Side-chain changes in a minibinder designed against peptide deformylase

The target is peptide deformylase from Actinomycetota.

Target sequence: MTVLDIRQFGDPVLKQESQKIVKIDKSLKNLAKNMADTMYDASGLGLAAVQIGVLQQLIVTDVSGEGEDLGALINPEIIDMDGEITEEEGCLSVGTIRLPIKRAQTIKVKAIDLKTGEEVVFEAQDWIARAMQHEIDHIQGRLILDRASKDDKAQAIKELMLGTVGEK

Starting sequence of the 77-residue minibinder: RIYDVYDLRVEVEGGKVTSYSSSEDILDVEERINPYGNPVVFFEFEDKILAVVLLPESVRVVVYDFDGNLVFDEIIN

Folding the sequences together gives this model.
Amino acid sequence: MTVLDIRQFGDPVLKQESQKIVKIDKSLKNLAKNMADTMYDASGLGLAAVQIGVLQQLIVTDVSGEGEDLGALINPEIIDMDGEITEEEGCLSVGTIRLPIKRAQTIKVKAIDLKTGEEVVFEAQDWIARAMQHEIDHIQGRLILDRASKDDKAQAIKELMLGTVGEK
Amino acid sequence: RIYDVYDLRVEVEGGKVTSYSSSEDILDVEERINPYGNPVVFFEFEDKILAVVLLPESVRVVVYDFDGNLVFDEIIN
């Protein structure tokens, strides 16, 4: 079990686009395992590799939160969207901030399944769709702050700064 | 006391910012207390947020742009 440090707001890596993965090897499978361990330790439902400082298009998710539904996807791409719904989102990389974020209600995703090495195409709805859109944003160098209104973003930045500016 | 740091000049007396000026337009000023009890004054600009943390004999100045980059973080004695 290896738990990695989750990169926090202010780290420039979080603003960078991740590179497509072209080869599945032991190193990548170990990365996904360490990402899953890190996600569970932080009580998260998803994690992108960039959040642990790795600029590769790899995400892990487990909507059960308990290890029963762990998925690992490579090069995920949203190929269709429908509807919209606004709900509060947090992120392991932005402290305790929660923001109202508009997402597509239904999406179609194309990715490579790390476990099988095969391309998959599937639909996701509601909470699963939201989680996928959130993690794919990380791959593109976007945080929930980048989808908030300017006023909400400014207030969130101030809140995040309060959590860090008082540390000596 | 007067601090001239990053793009902001601030005067601090009695644990409070009593005056400030900048060559850039200051869009908003907000006063807060951080979890450690230090006063913090936020200065919002068009493209960044600057925090002045008031310490007993110094200030810490921290700047983030709206892309989430930490562009400045120093203690000024």
């Amino acid at each position: 079990m290896t738990v990695l440090d989750i990169r926090q707001f202010g780290d420039p890596v979080l603003k960078q686009e991740s590179q497509k993965i072209v080869k599945i090897d032991k190193s990548l499978k170990n990365l996904a395992k360490n990402m899953a361990d890190t996600m569970y330790d932080a009580s998260g439902l998803g994690l992108a590799a960039v959040q642990i400082g790795v600029l590769q298009q790899l995400i892990v998710t487990d909507v059960s939160g308990e290890g029963e539904d762990l998925g690992a996807l490579i090069n995920p791409e949203i190929i269709d969207m429908d509807g919209e719904i606004t709900e509060e989102e947090g992120c392991l990389s932005v402290g305790t901030i929660r923001l109202p974020i508009k997402r597509a209600q239904t999406i179609k995703v194309k990715a490579i399944d790390l476990k099988t090495g095969e391309e998959v195409v599937f639909e996701a709805q509601d909470w699963i769709a939201r989680a996928m859109q959130h993690e794919i944003d990380h791959i593109q160098g976007r945080l929930i702050l980048d989808r908030a209104s300017k006023d909400d973003k400014a207030q969130a930045i101030k809140e995040l700064m309060l959590g860090t500016v008082g540390e000596k | 006391r007067i601090y001239d740091v990053y793009d902001l000049r601030v005067e601090v007396e009695g644990g409070k910012v009593t005056s400030y000026s900048s060559s850039e337009d200051i869009l908003d000023v907000e006063e807060r207390i951080n979890p450690y009890g230090n006063p913090v004054v936020f200065f919002e600009f068009e493209d960044k947020i600057l925090a002045v943390v008031l310490l007993p004999e110094s200030v810490r100045v921290v700047v983030y742009d709206f892309d989430g980059n930490l562009v400045f973080d120093e203690i000024i004695n």

Nothing here has been tested in the laboratory: all structures and all effects on binding are a model's predictions.

1. The first design makes the change D47E at a binder loop position with no lasting contact with the target. There is reason to expect that binding becomes neither stronger nor weaker. The longer glutamate also finds no partner, and the loss of a backbone hydrogen bond from binder D67 to target K15 has no evident cost. The starting design remains the parent sequence.

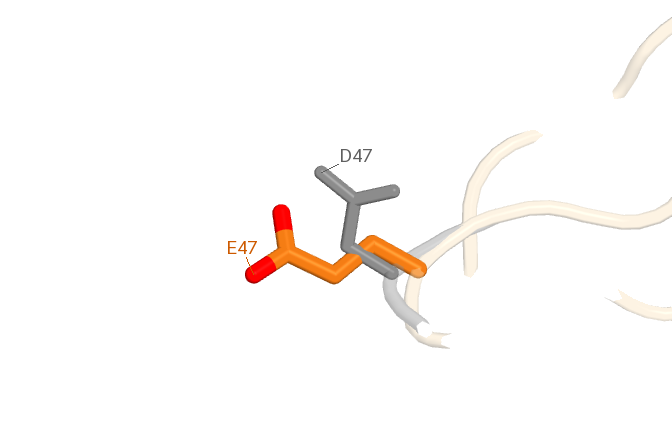
D47E, with no target residue near enough to draw; close-ups show the old side chain in gray, the new in orange and target residues in blue. Dashes in these pictures mark polar contacts in a single prediction; the description keeps to bonds found in a majority of the models.

2. L70I alters a loop leucine that only grazes target G10. If the binder undergoes this change, its complex is predicted to form about as readily as before. Isoleucine makes no steady contact, while binder Y64 gains one with target I157. Position 70 seems too peripheral for the branching to matter, and leucine stays.

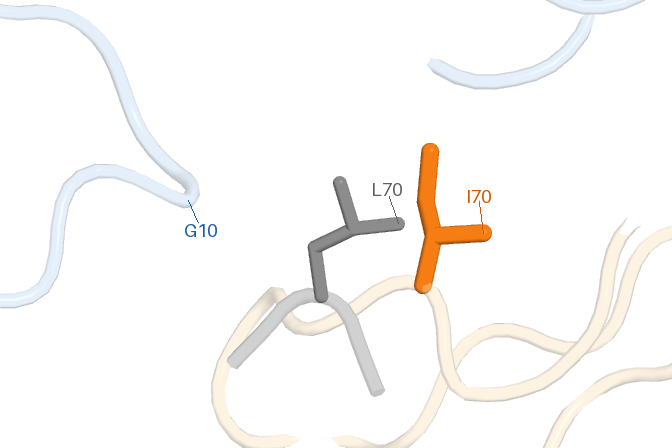
L70I beside target G10.

3. N69I replaces a loop asparagine that brushes target K15. For this variant, predicted affinity stays about level with that of the parent sequence. Isoleucine rests against target P12 and K15, while binder D67 loses its hydrogen bond to K15. The added nonpolar contact apparently brings no net benefit and is not kept.

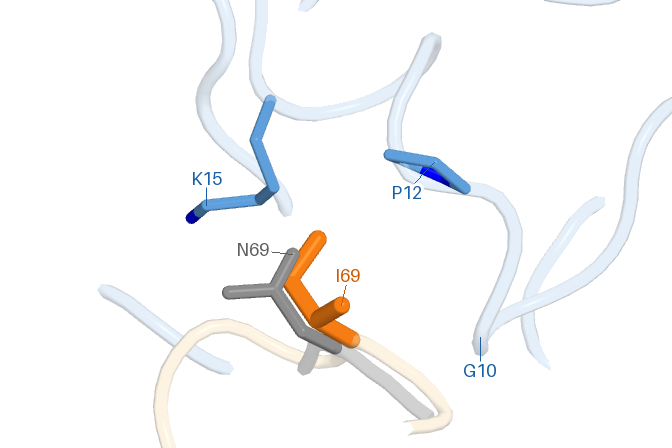
N69I with target G10, P12 and K15.

4. F42A removes a strand 5 aromatic ring that lies against the target's helical residues K158, M161 and L162. In predicted binding, the advantage goes to the parent sequence. Alanine still touches K158 and L162 but not M161, and binder E30 loses its salt bridge to K158. The ring probably fills space along the helix that a methyl group cannot, so F42 stays.

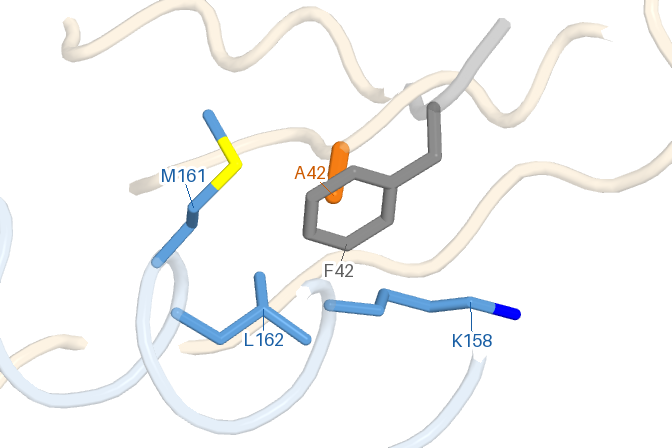
F42A with target K158, M161 and L162.

5. V53Y enlarges a strand 6 valine that sits against target V165. Per the model, binding moves neither up nor down appreciably. Tyrosine gives up that contact and forms a hydrogen bond to the backbone of target M161. The two interactions may be of similar worth, and the parent sequence is unchanged.

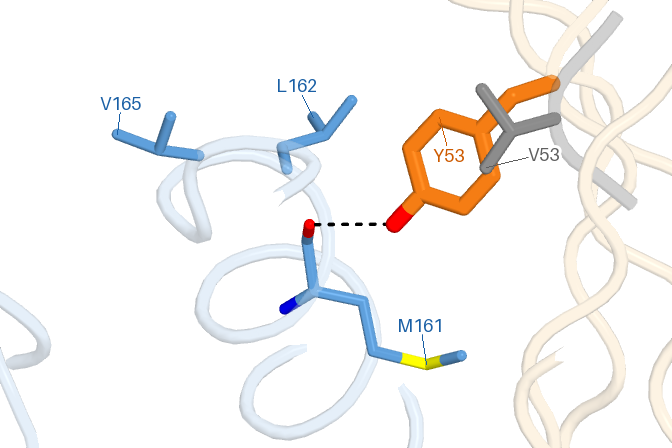
V53Y with target M161, L162 and V165.

6. This design combines E11R in strand 2 with V59A in strand 7, where neither original residue keeps contact with the target. With both in place, the target is predicted to be engaged about as well as before. The new residues also lie outside the interface, which probably explains why even a charge reversal is tolerated. Neither is adopted.

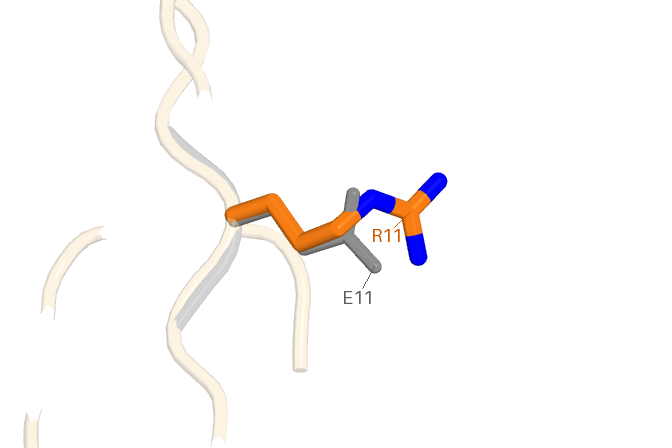
E11R, with the old binder laid onto the new pose and no target residue close enough to draw.

7. I49F changes a strand 6 isoleucine nestled among target A154, I157, K158 and M161. There is reason to expect that it makes binding much weaker. Phenylalanine touches the same residues, but binder D28 and E44 lose their salt bridges to target K158, and binder V62 parts from target M161. The rigid ring probably crowds the site and disturbs its neighbours. I49 is retained.

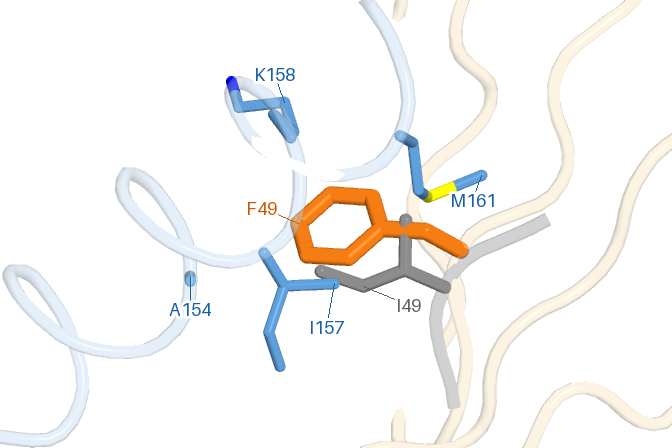
I49F with target A154, I157, K158 and M161.

8. R32H and G68E are made together. In strand 4, R32 forms a salt bridge with target E159 and contacts L162; in a loop, G68 makes a backbone hydrogen bond with target G10. With these changes, the complex is predicted to form more readily. H32 keeps only the L162 contact. E68 lies against target F9, L145 and K153 and forms salt bridges with K15 and K153, despite the like charge of nearby D146. These new contacts are a plausible source of the gain, although this design cannot separate the two changes. It becomes the parent sequence.

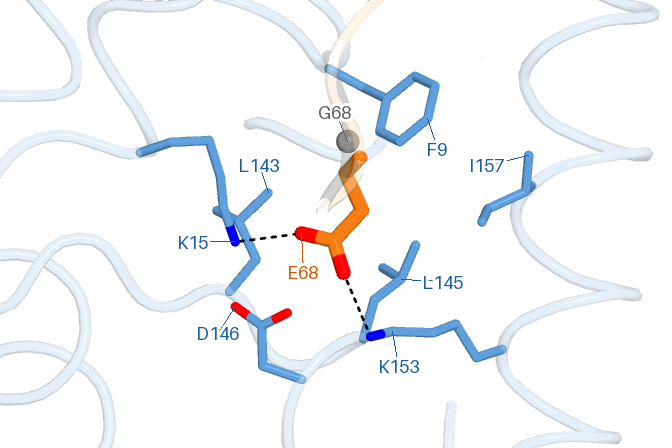
G68E with target F9, K15, L143, L145, D146, K153 and I157.

9. N38K alters a strand 5 residue that skims target G166, while E68K reverses the charge paired with target K15 and K153. For this variant, predicted affinity falls. Neither new lysine holds a contact with the target. A positive charge at 68 would be repelled by the target's lysines, though N38K may share the blame. Both changes are discarded.

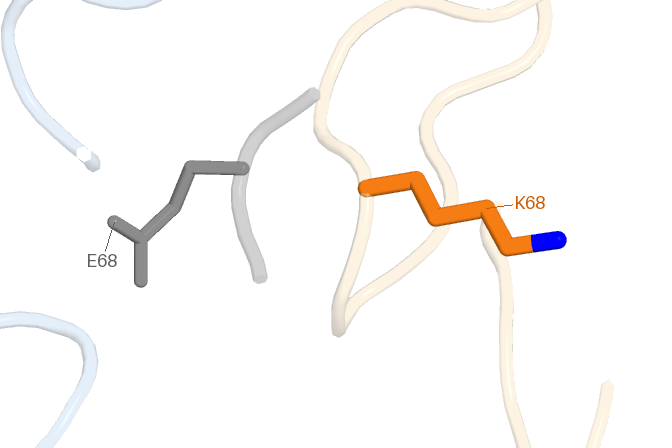
E68K, with the old binder laid onto the new pose and no target residue near enough to draw.

10. E68V replaces the same salt-bridging glutamate, and L70I alters a leucine that now has no steady contact. The parent sequence holds a large advantage in predicted binding and is retained. V68 still meets target F9 and L145 but cannot form salt bridges, and I70 only grazes G10. Since L70I made little difference in design 2, the valine is the likelier cause.

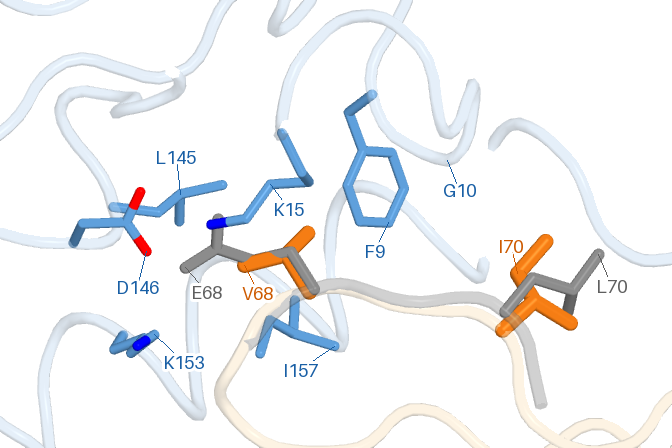
E68V and L70I with target F9, G10, K15, L145, D146, K153 and I157.

11. I49Y changes the isoleucine lying against target I157, K158 and M161, and R60H replaces a strand 7 arginine close to the like charge of target K168. Per the model, binding moves sharply downward. H60 just reaches target G166. Y49 keeps the isoleucine's contacts and adds A154, yet binder D28 and E44 again lose their salt bridges to K158. The parallel with design 7 points to the ring at 49, without isolating it. The pair is not carried forward.

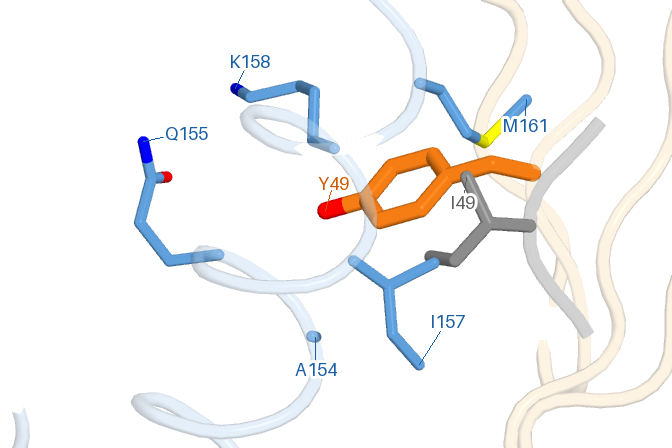
I49Y with target A154, Q155, I157, K158 and M161.

12. V53I and V62F enlarge two valines that both touch target V165, with V62 in strand 7 also meeting M161. With these in place, the target is predicted to be engaged far less well. I53 has no steady contact, and F62 meets target T164 instead of the valine's partners. Position 53 tolerated tyrosine, so bulk at 62 may be the greater problem, but neither change is tested alone. Both valines stay.

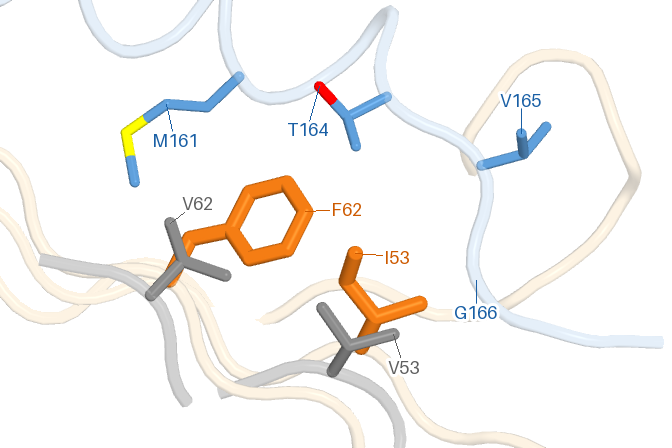
V62F and V53I with target M161, T164, V165 and G166.

13. Y36P replaces a loop tyrosine that lies along target G166 and E167 and hydrogen-bonds to the latter, while A51R enlarges a strand 6 alanine at the edge of target M161. There is reason to expect much weaker binding. P36 makes no lasting contact. R51 reaches target M161 and V165 and hydrogen-bonds to the M161 backbone, but binder V53 loses V165. The missing ring, crowding by arginine or both could be responsible, and the parent sequence stands.

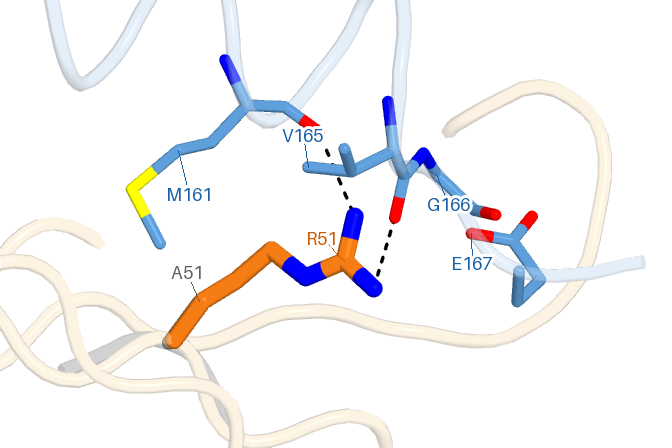
A51R with target M161, V165, G166 and E167.

14. E68A, made alone, trims the glutamate that contacts target F9, L145, K15 and K153. After this change, the complex is predicted to form less readily. Alanine retains only F9. This isolates a contribution from the glutamate side chain, and together with the lysine and valine variants it suggests that the site rewards a negative charge able to reach the target's lysines. E68 stays.

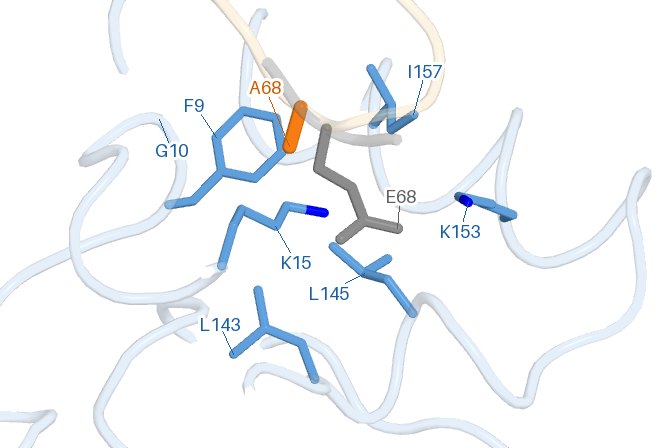
E68A with target F9, G10, K15, L143, L145, K153 and I157.

15. R60H is now made alone, replacing the arginine near target K168. For this variant, predicted affinity rises. Histidine forms a hydrogen bond to the backbone of target G166, and binder E68 gains closer contact with target K15. A shorter, largely neutral side chain probably relieves repulsion from K168 while still offering a polar group. The result also strengthens the case against I49Y in design 11. This design becomes the parent sequence.

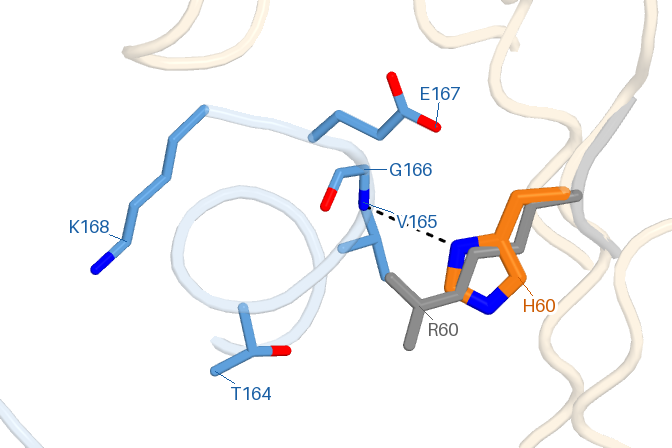
R60H with target T164, V165, G166, E167 and K168.

16. Y36D replaces the loop tyrosine, which now lies against target E167 and K168. The advantage in predicted binding goes to the parent sequence. Aspartate only brushes G166 and E167, and binder N34 loses contact with target L162. Like proline, it lacks the broad ring that seems to cover the end of the target chain, and its charge may also clash with E167. Y36 is kept.

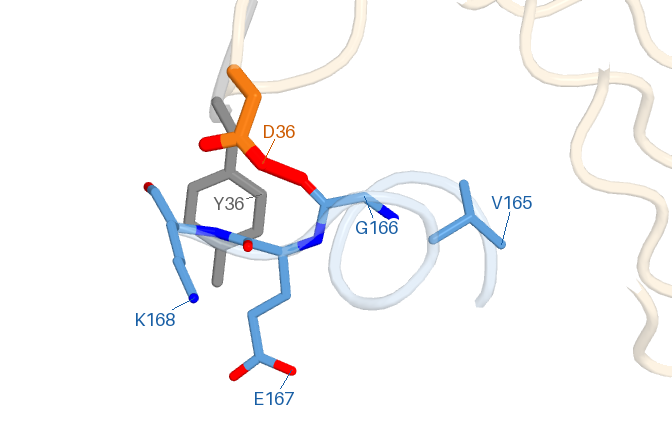
Y36D with target V165, G166, E167 and K168.

17. V40N makes polar a strand 5 valine that touches target L162 and V165, and A51V enlarges the alanine bordering target M161. Per the model, binding drops steeply. No reliable arrangement of the complex emerges, so new contacts cannot be assigned. An amide against nonpolar residues or extra bulk at 51 could each be costly. Neither change is kept.

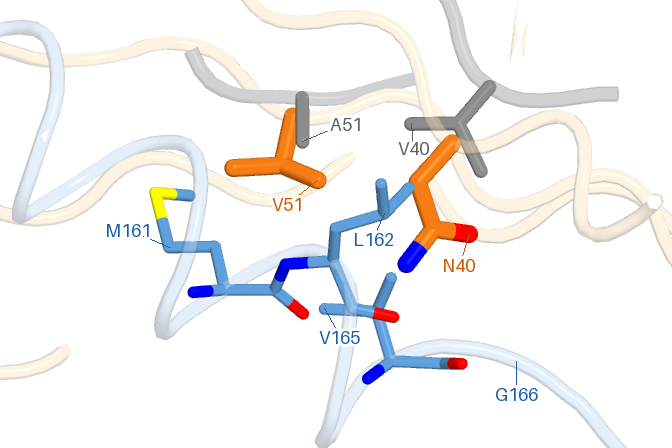
V40N and A51V with target M161, L162, V165 and G166, the variant laid onto the earlier design's pose.

18. F42K replaces the ring against target K158, M161 and L162, and is paired with A51R beside target M161. With both in place, the target is predicted to be engaged far less well. The model again cannot place the binder with confidence. Lysine would put a positive charge beside K158 and remove a ring that mattered in design 4, while A51R also featured in the poorly ranked design 13. Their shares cannot be separated, and both are dropped.

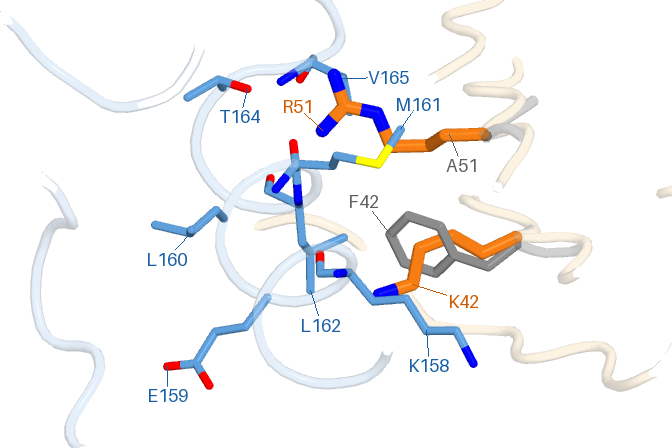
F42K and A51R with target K158 to L162, T164 and V165, the variant laid onto the earlier design's pose.

The best design overall is design 15, which carries R32H, R60H and G68E. It is predicted to bind far better than the starting design, with a confidently modelled interface.

Final sequence: RIYDVYDLRVEVEGGKVTSYSSSEDILDVEEHINPYGNPVVFFEFEDKILAVVLLPESVHVVVYDFDENLVFDEIIN

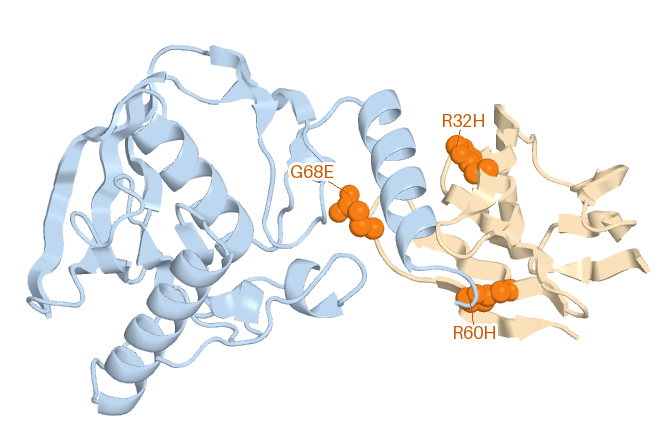
The final complex, with the target in pale blue, the binder in pale orange and side chains that differ from the start as orange spheres.

The predictions favor a binder with a closely fitted nonpolar face against target I157, K158, M161, L162 and V165. That face has an aromatic ring at binder position 42, isoleucine at 49 and, on the less direct evidence of paired changes, small nonpolar residues at 40, 51 and 62. Binder D28, E30 and E44 surround target K158 with negative charge, while Y64 and F66 extend the contact toward target F9 and K150; these positions were not varied.

At the edges, the predictions favor glutamate at binder position 68, reaching target K15 and K153, together with tyrosine at 36 and histidine at 60 along target G166 to K168. The separate value of H32 is unknown. The changes tried at binder positions 11, 47, 59, 69 and 70, and tyrosine at 53, make little predicted difference.

The predictions argue against aromatic rings at 49, against removing the rings at 36 and 42, and against positive charge at 60 or 68 near the target's lysines. Paired changes also caution against a polar residue at 40 and added bulk at 51 or 62. In the modelled complexes, a larger side chain can keep or gain contacts of its own and still accompany weaker binding when its neighbours lose theirs.